Mutating a nanobody against a putative tRNA methyltransferase

The target was a putative tRNA (cytidine(34)-2'-O)-methyltransferase, or possibly one domain of it: MALHVVLFQPEIPANTGNIARTCAATNTALHLIRPLGFSTDDKMLRRAGLDYWEFVNIHYYDSLDHFFQQNQNGDFYYITKFGKRYYTSYDFSDPSKEIFFIFGRETTGLPKELLAENEDRCLRIPMTENVRALNLSNTAAILVYEALRQQSFHGLS

The starting binder was a nanobody of 118 residues: QVKLEESGGGLVQAGGSLRLSCAASGRTSIIFSVGWFRQTPGKERELVAAIYLEDGSTHYADSVKGRFTISRDNAKSTVYLQMNSLKPEDTAVYYCAAYRRLKPQGYWGPGTQVTVSS

Structure prediction before any mutation:
């Protein structure tokens, strides 16, 4: 499997737990960049993802720079409301590539410096003006399943 | 532009030691971190050790903890990998890579071969 979800300093344990469920269902690796806003023993995390956490390949990192060094061959995409292109604009169809979808903090998103250095890889999910953002777990599911759709859901039924 | 050159590779018997050097030239002031990587035929490059030049903090792969040490000189233009207690499994081409802050793309050296015979 060539799909990866990356959470930068996630703050809300229920969101991370729900994302872990999506990752378990799709054989997607989960990457968590510290600091986390919760303990991995947190009751809400266990409640939201207790049956699924053990089925996910989970990796931890102390910084974005550490993450990039560990994953130097990756194709990185930054999911942000500031992205100039829709999340559907890139080719995710090659299952041999290591594709990483990077999501920011629930409150403040991804660091502005990161986005400025990577503008051509910043993607947005189009939405109406009635909401400021979708829940983090929904955005992760949308990106994972768009990539899977492009791969014709290979290995899933 | 940053240019990197590795040196210190070669043939060594199991249990022996080597010290690799990564010399940086050009616009070295933009370097935030340096990593040592290795690659065996048919496998992807793997991070072996990293050093952050701002605070000197380090990271090591589990397979080399306690045997390898990454360090830098006072001029911060050369980074070293001291490799002790070498095993045949450590045989690989070793690369250094320098990174700007928050950029996934690194500047890479051409690599140096390390061969550990039994």
């Amino acid at each position: 499997m060539a799909l990866h979800v990356v959470l930068f300093q996630p703050e809300i344990p229920a969101n991370t737990g729900n994302i872990a469920r999506t990752c378990a269902a799709t054989n997607t690796a989960l990457h968590l960049i510290r600091p986390l806003g919760f303990s991995t023993d947190d009751k809400m995390l266990r409640r939201a993802g207790l049956d699924y956490w053990e089925f996910v390949n989970i990796h931890y990192y102390d910084s974005l720079d550490h993450f990039f060094q560990q994953n130097q061959n990756g194709d990185f995409y930054y999911i942000t409301k500031f992205g100039k292109r829709y999340y559907t604009s890139y080719d995710f169809s090659d299952p041999s590539k290591e594709i990483f979808f990077i999501f920011g903090r629930e409150t403040t998103g991804l660091p502005k410096e990161l986005l400025a250095e990577n503008e051509d890889r910043c993607l947005r999910i189009p939405m109406t003006e009635n909401v400021r953002a979708l829940n983090l777990s929904n955005t992760a599911a949308i990106l994972v399943y768009e990539a899977l759709r492009q791969q014709s859901f290979h290995g899933l039924s | 532009q940053v240019k990197l050159e590795e040196s210190g590779g070669g043939l060594v018997q199991a249990g022996g030691s080597l010290r690799l050097s990564c010399a940086a030239s050009g616009r070295t002031s933009i370097i935030f971190s340096v990593g040592w990587f290795r690659q065996t035929p048919g496998k992807e490059r793997e991070l072996v050790a990293a050093i952050y030049l701002e605070d000197g903090s380090t990271h090591y792969a589990d397979s080399v903890k306690g045997r390898f040490t990454i360090s830098r000189d006072n001029a911060k233009s050369t980074v070293y990998l001291q490799m002790n207690s070498l095993k045949p499994e450590d045989t690989a081409v070793y690369y250094c890579a320098a990174y700007r802050r928050l950029k996934p793309q690194g500047y890479w050296g051409p690599g140096t071969q390390v061969t550990v015979s039994s």

The site lay mainly on two helical stretches of the target, one carrying L64, D65, H66, F68, Q69 and Q70, the other E113, L114, E117 and N118. Around them were the strand residues F76 and Y78 and the loop residues D62, Q72, N73 and P111. The nanobody, numbered sequentially here, met this surface with its three CDR loops and part of its framework.

Every structure and binding outcome here was computed, not measured. Each variant carried one mutation and was compared with the working design, the best one up to that point.

We begin in CDR1. With S to D at position 33, the predicted verdict for binding was severe impairment. The serine had made a hydrogen bond to the target's Q69, and with aspartate the binder could not be placed reliably. A negative charge close to the target's D65 may have been unwelcome.

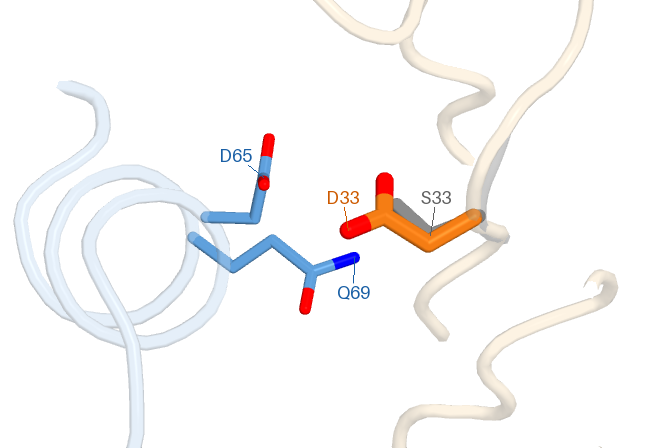
S to D at position 33, laid onto the earlier pose, with the old side chain gray, the new one orange and the target's D65 and Q69 blue. In every panel, a dashed line is a polar contact in that particular model; a bond that most other predictions lack is treated as absent in the text.

After L to V at position 102, in CDR3, the modelled interface was much less stable. The leucine had rested against the target's L64, E113 and L114, while its backbone hydrogen-bonded to D65. The variant had no dependable pose. Valine is also hydrophobic, but it is shorter and branches near the backbone, so it probably could not fill the same space.

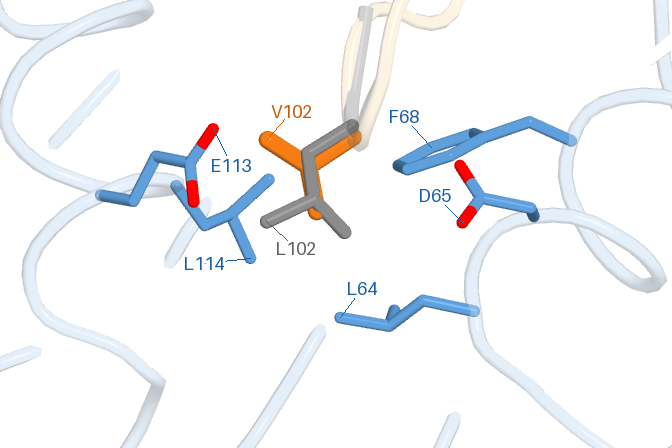
L to V at position 102, with the target's L64, D65, F68, E113 and L114.

The variant with R to N at position 100 had a predicted affinity far below that of the working design. This CDR3 arginine had formed a salt bridge with the target's E117. Asparagine has neither the charge nor the reach for that, which may be why no convincing complex emerged.

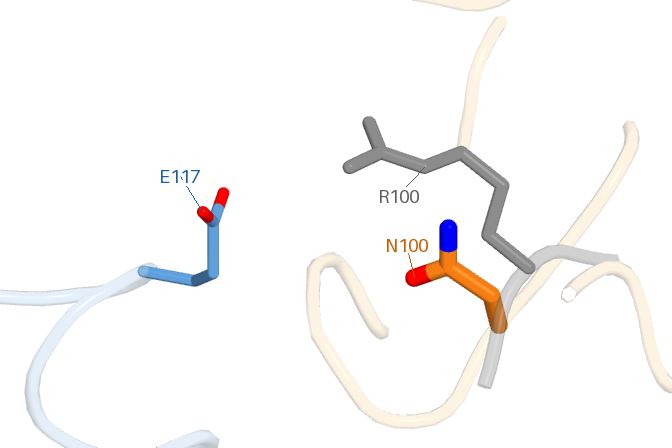
R to N at position 100, with the target's E117.

Binding after P to F at position 104 was predicted to be much weaker. The CDR3 proline had lain against the target's F68 and F76. Another aromatic ring might seem a natural partner for those two, yet the binder's position became uncertain. Proline is compact and restrains the backbone, and either property could have mattered.

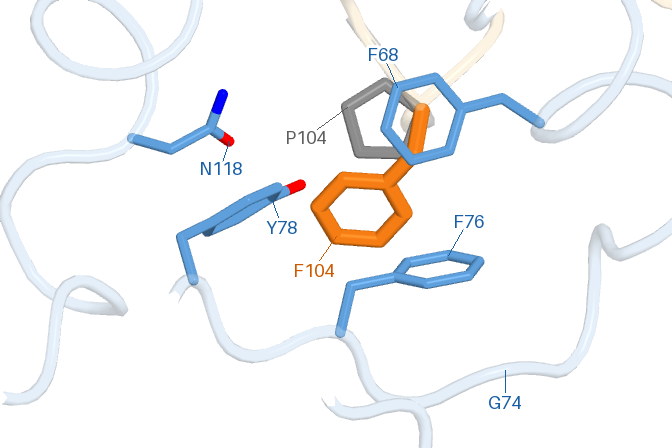
P to F at position 104, with target residues including F68, F76 and Y78.

In the mutant with P to W at position 104, computed binding was greatly diminished. Tryptophan offered an even larger ring to the target's F68 and F76, and again no trustworthy pose replaced the one with proline. Extra aromatic surface apparently could not substitute for the proline's fit.

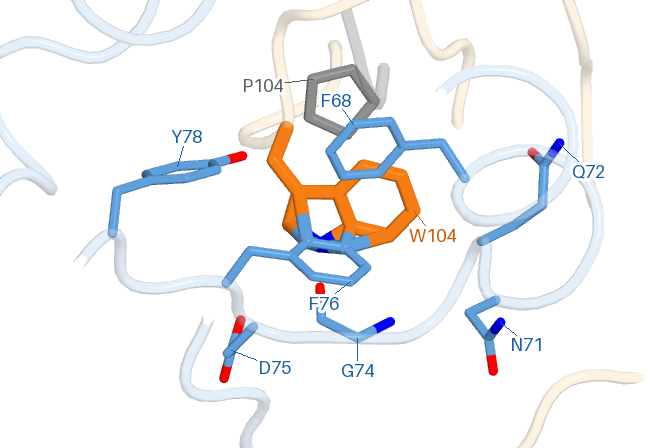
P to W at position 104, with target residues including F68, Q72, F76 and Y78.

Under G to S at position 35, the expected affinity moved downward. This CDR1 glycine had only grazed the target's Q69, and the serine variant had no well-defined pose. So faint a contact explains little, though there may have been no room for a side chain.

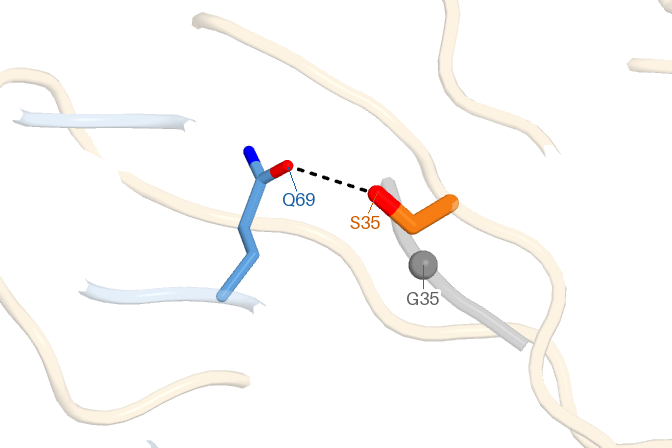
G to S at position 35, with the target's Q69.

With H to K at position 59, in CDR2, the predicted verdict was a large improvement. The histidine had sat against the target's D62 and H66. Lysine kept both contacts and added a salt bridge to D62. Histidine is mostly uncharged at neutral pH, so a full positive charge on a long, flexible chain probably suited this acidic edge better. This variant became the working design.

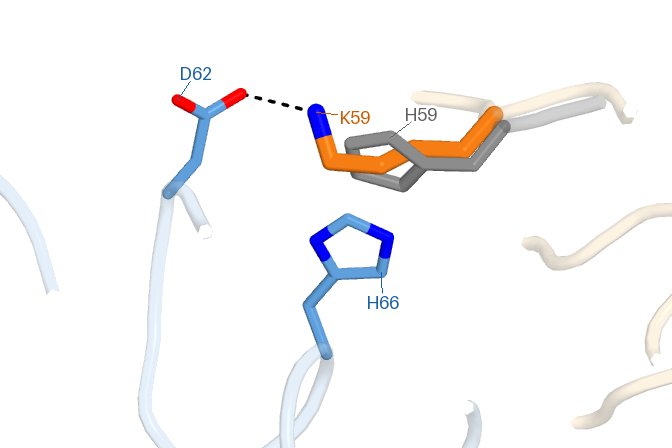
H to K at position 59, with the target's D62 and H66.

After Y to G at position 99, the modelled interface was far less stable. The CDR3 tyrosine had leaned on the target's Q69, and without it the binder found no reliable placement. Glycine removes the entire side chain and frees the backbone, so it may have cost both contact surface and loop shape.

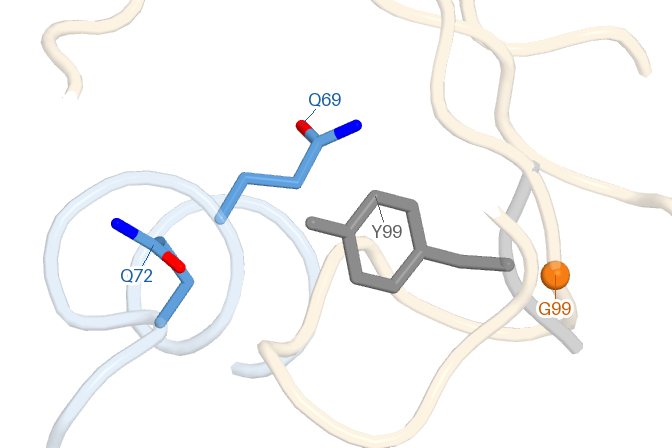
Y to G at position 99, laid onto the earlier pose, with the target's Q69 and Q72.

The variant with F to L at position 32, in CDR1, had a lower predicted affinity than the working design. Leucine touched the target's D65 as phenylalanine had, but the pose shifted. The binder's L47 lost contact with the target's Q70, and its K59 came away from D62, breaking the salt bridge. The cost therefore seemed to arise at a distance from the mutation.

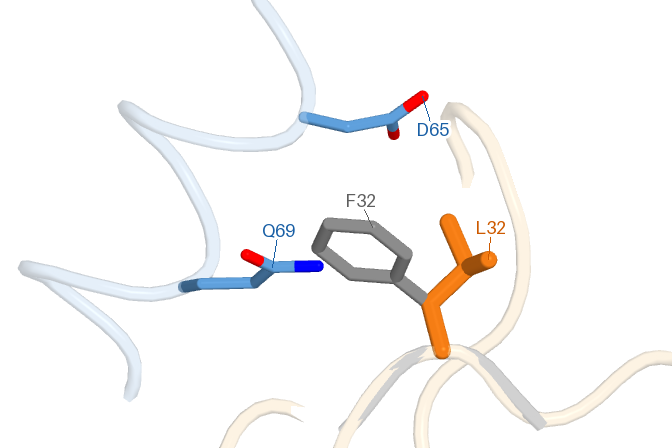
F to L at position 32, with the old binder laid onto the new pose beside the target's D65 and Q69.

Binding after S to N at position 33 was predicted to be weaker. Asparagine preserved the hydrogen bond to the target's Q69, so the contacts do not account for the decline. Since both asparagine and aspartate fell short of serine, small size may have mattered here, with charge as an additional penalty.

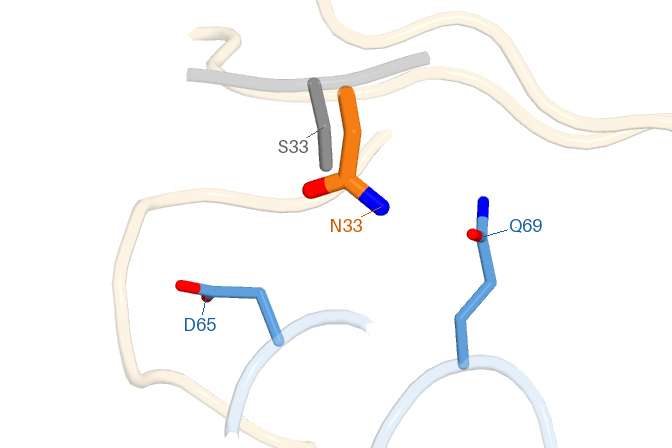
S to N at position 33, with the target's D65 and Q69.

In the mutant with K to L at position 103, computed binding was enhanced. The CDR3 lysine had lain along the target's E117 and hydrogen-bonded to its backbone. Leucine gave up that bond but stayed against E117 and also reached L114, a plausible hydrophobic partner.

Other contacts rearranged too. The binder's L102 traded the target's L114 for P111, and its R101 lost a salt bridge to E113. New hydrogen bonds joined the binder's E44 to the target's N73, and the binder's Q105 to the target's N118. The gain may have reflected this whole adjustment. The working design now carried both K59 and L103.

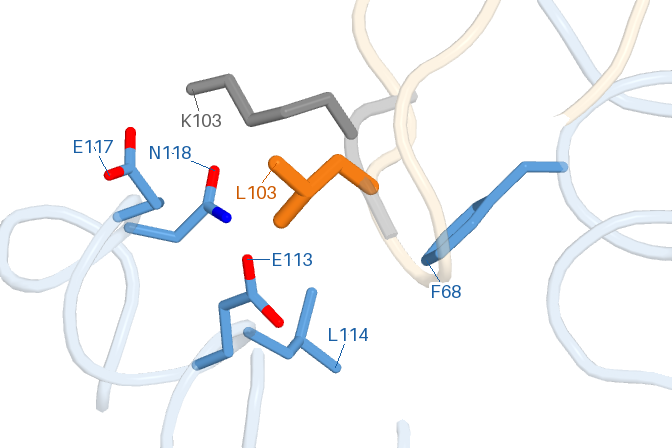
K to L at position 103, with the target's F68, E113, L114, E117 and N118.

Under Y to T at position 99, the expected affinity dropped steeply. The tyrosine's contact with the target's Q69 gave way to an uncertain pose. Threonine retains a hydroxyl, but on a much shorter side chain, which suggested that a hydroxyl alone could not replace the broad ring.

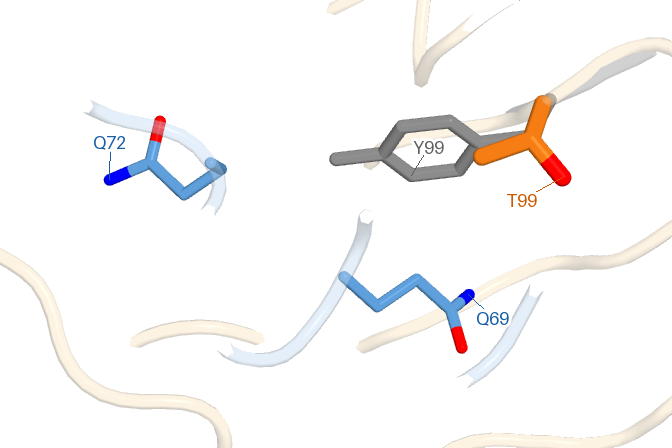
Y to T at position 99, laid onto the earlier pose, with the target's Q69 and Q72.

With Y to H at position 52, the predicted verdict was serious impairment. In the working design, this CDR2 tyrosine hydrogen-bonded to the target's Q69. Histidine can form hydrogen bonds too, but it probably could not span the same distance, and no credible complex was obtained.

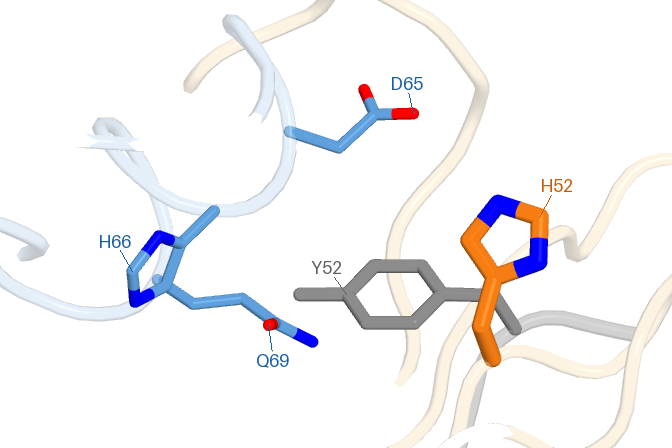
Y to H at position 52, with the target's D65, H66 and Q69.

After K to F at position 59, the modelled interface was less stable. Phenylalanine left the target's D62 and H66 and settled against Q70, while the binder's L103 picked up a contact with the target's E113. These additions apparently did not repay the lost salt bridge. Like the earlier histidine, this result pointed to the value of positive charge beside D62.

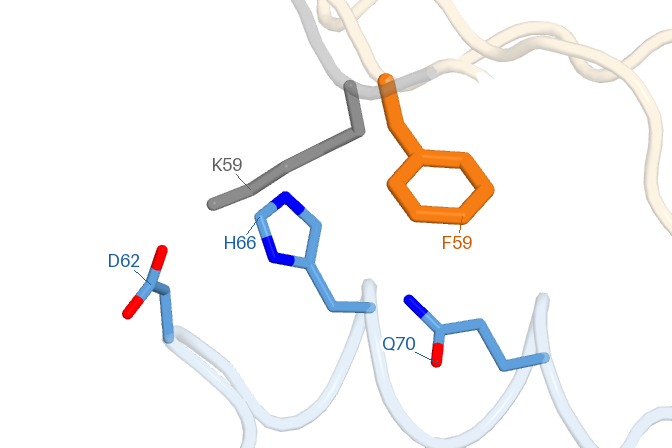
K to F at position 59, with the target's D62, H66 and Q70.

The variant with F to H at position 32 had a higher predicted affinity than the working design. Phenylalanine had pressed against the target's D65, whereas histidine only brushed it, and the binder's Y52 gained packing against the target's Q69. A polar ring may be a better neighbor for aspartate than either phenylalanine or leucine, although the sparse contact leaves that uncertain. H32 joined K59 and L103 in the working design.

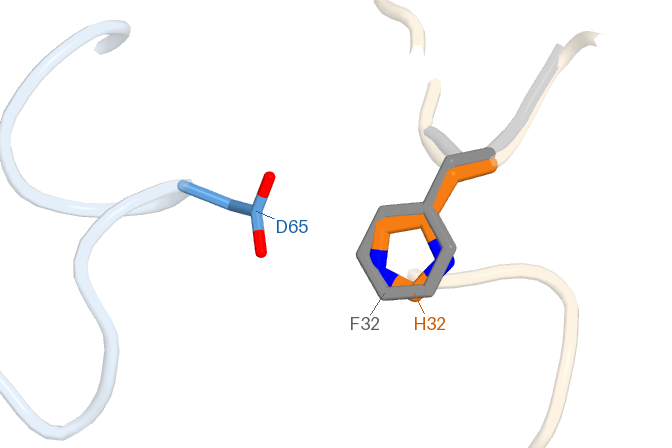
F to H at position 32, with the target's D65.

Binding after L to D at position 102 was predicted to be far weaker. The leucine had by then been nestled against the target's L64 and P111, with its backbone still bonded to D65. Aspartate gave no secure pose. Like valine it is shorter than leucine, and it would also bring a negative charge into a hydrophobic patch bordered by acidic residues.

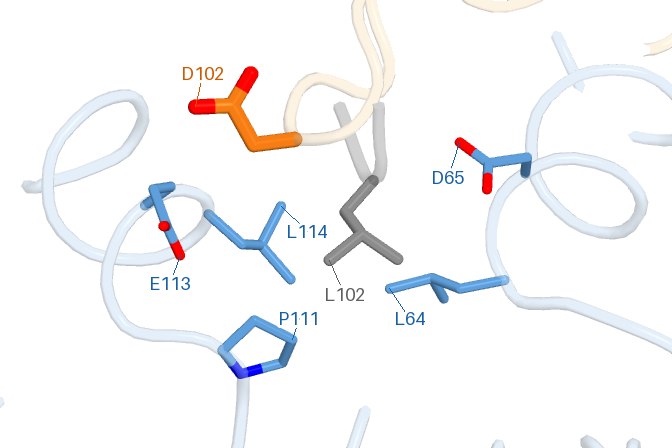
L to D at position 102, laid onto the earlier pose, with the target's L64, D65, P111, E113 and L114.

In the mutant with Y to H at position 99, computed binding was sharply diminished. Histidine kept an aromatic ring where tyrosine had met the target's Q69, but the complex was again poorly defined. Together with glycine and threonine, this suggested that the position needed something of tyrosine's size.

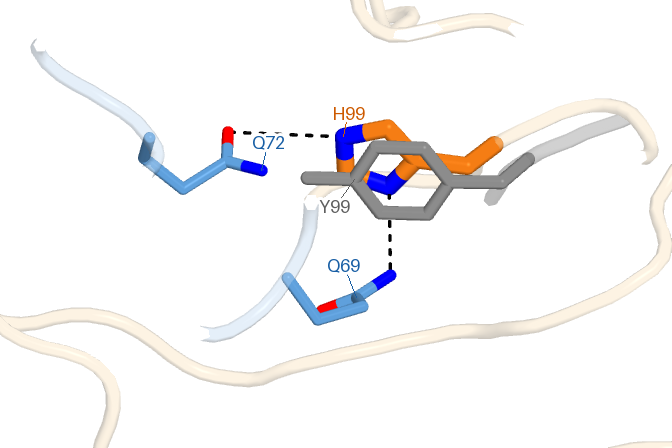
Y to H at position 99, laid onto the earlier pose, with the target's Q69 and Q72.

Under P to I at position 104, the expected affinity fell a long way. Isoleucine is hydrophobic and smaller than the aromatics tried here, yet it yielded no reliable arrangement against the target's F68 and F76. The common thread seemed to be the loss of proline's compact ring and its hold on the backbone.

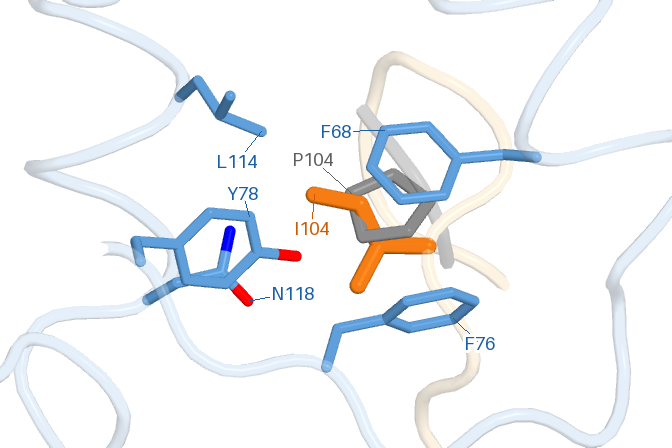
P to I at position 104, with the target's F68, F76, Y78, L114 and N118.

The best design overall combined H to K at position 59, K to L at position 103 and F to H at position 32. It was predicted to bind far better than the starting nanobody, with a confidently modelled interface.

Its sequence was: QVKLEESGGGLVQAGGSLRLSCAASGRTSIIHSVGWFRQTPGKERELVAAIYLEDGSTKYADSVKGRFTISRDNAKSTVYLQMNSLKPEDTAVYYCAAYRRLLPQGYWGPGTQVTVSS

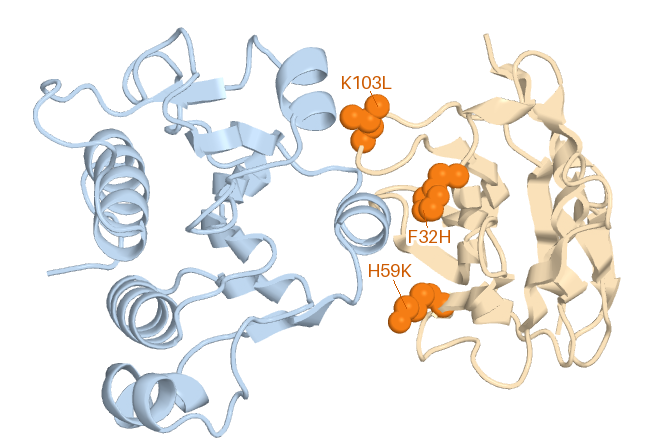
The whole final complex, with the target pale blue, the binder pale orange and the side chains that differ from the start as orange spheres.

So what does this target want from a binder? Around its Q69, the predictions favor a small serine at binder position 33, glycine at 35, and full-sized tyrosines at 52 and 99. At its acidic edges they favor long, positive side chains, with K59 facing the target's D62 and R100 facing its E117. Beside the target's D65, histidine was the preferred residue at position 32.

Across the hydrophobic part of the site, they favor the binder's L102 against L64 and P111, its L103 against L114 and E117, and its P104 against F68 and F76. The framework residues F37, E44, L47 and W108, along with Q105 in CDR3, also met the target, but were never varied.

The predictions argue against aspartate at binder positions 33 and 102, smaller side chains at 52, 99 and 102, giving up the positive charge at 59 or 100, and replacing the proline at 104 with a bulkier hydrophobic residue.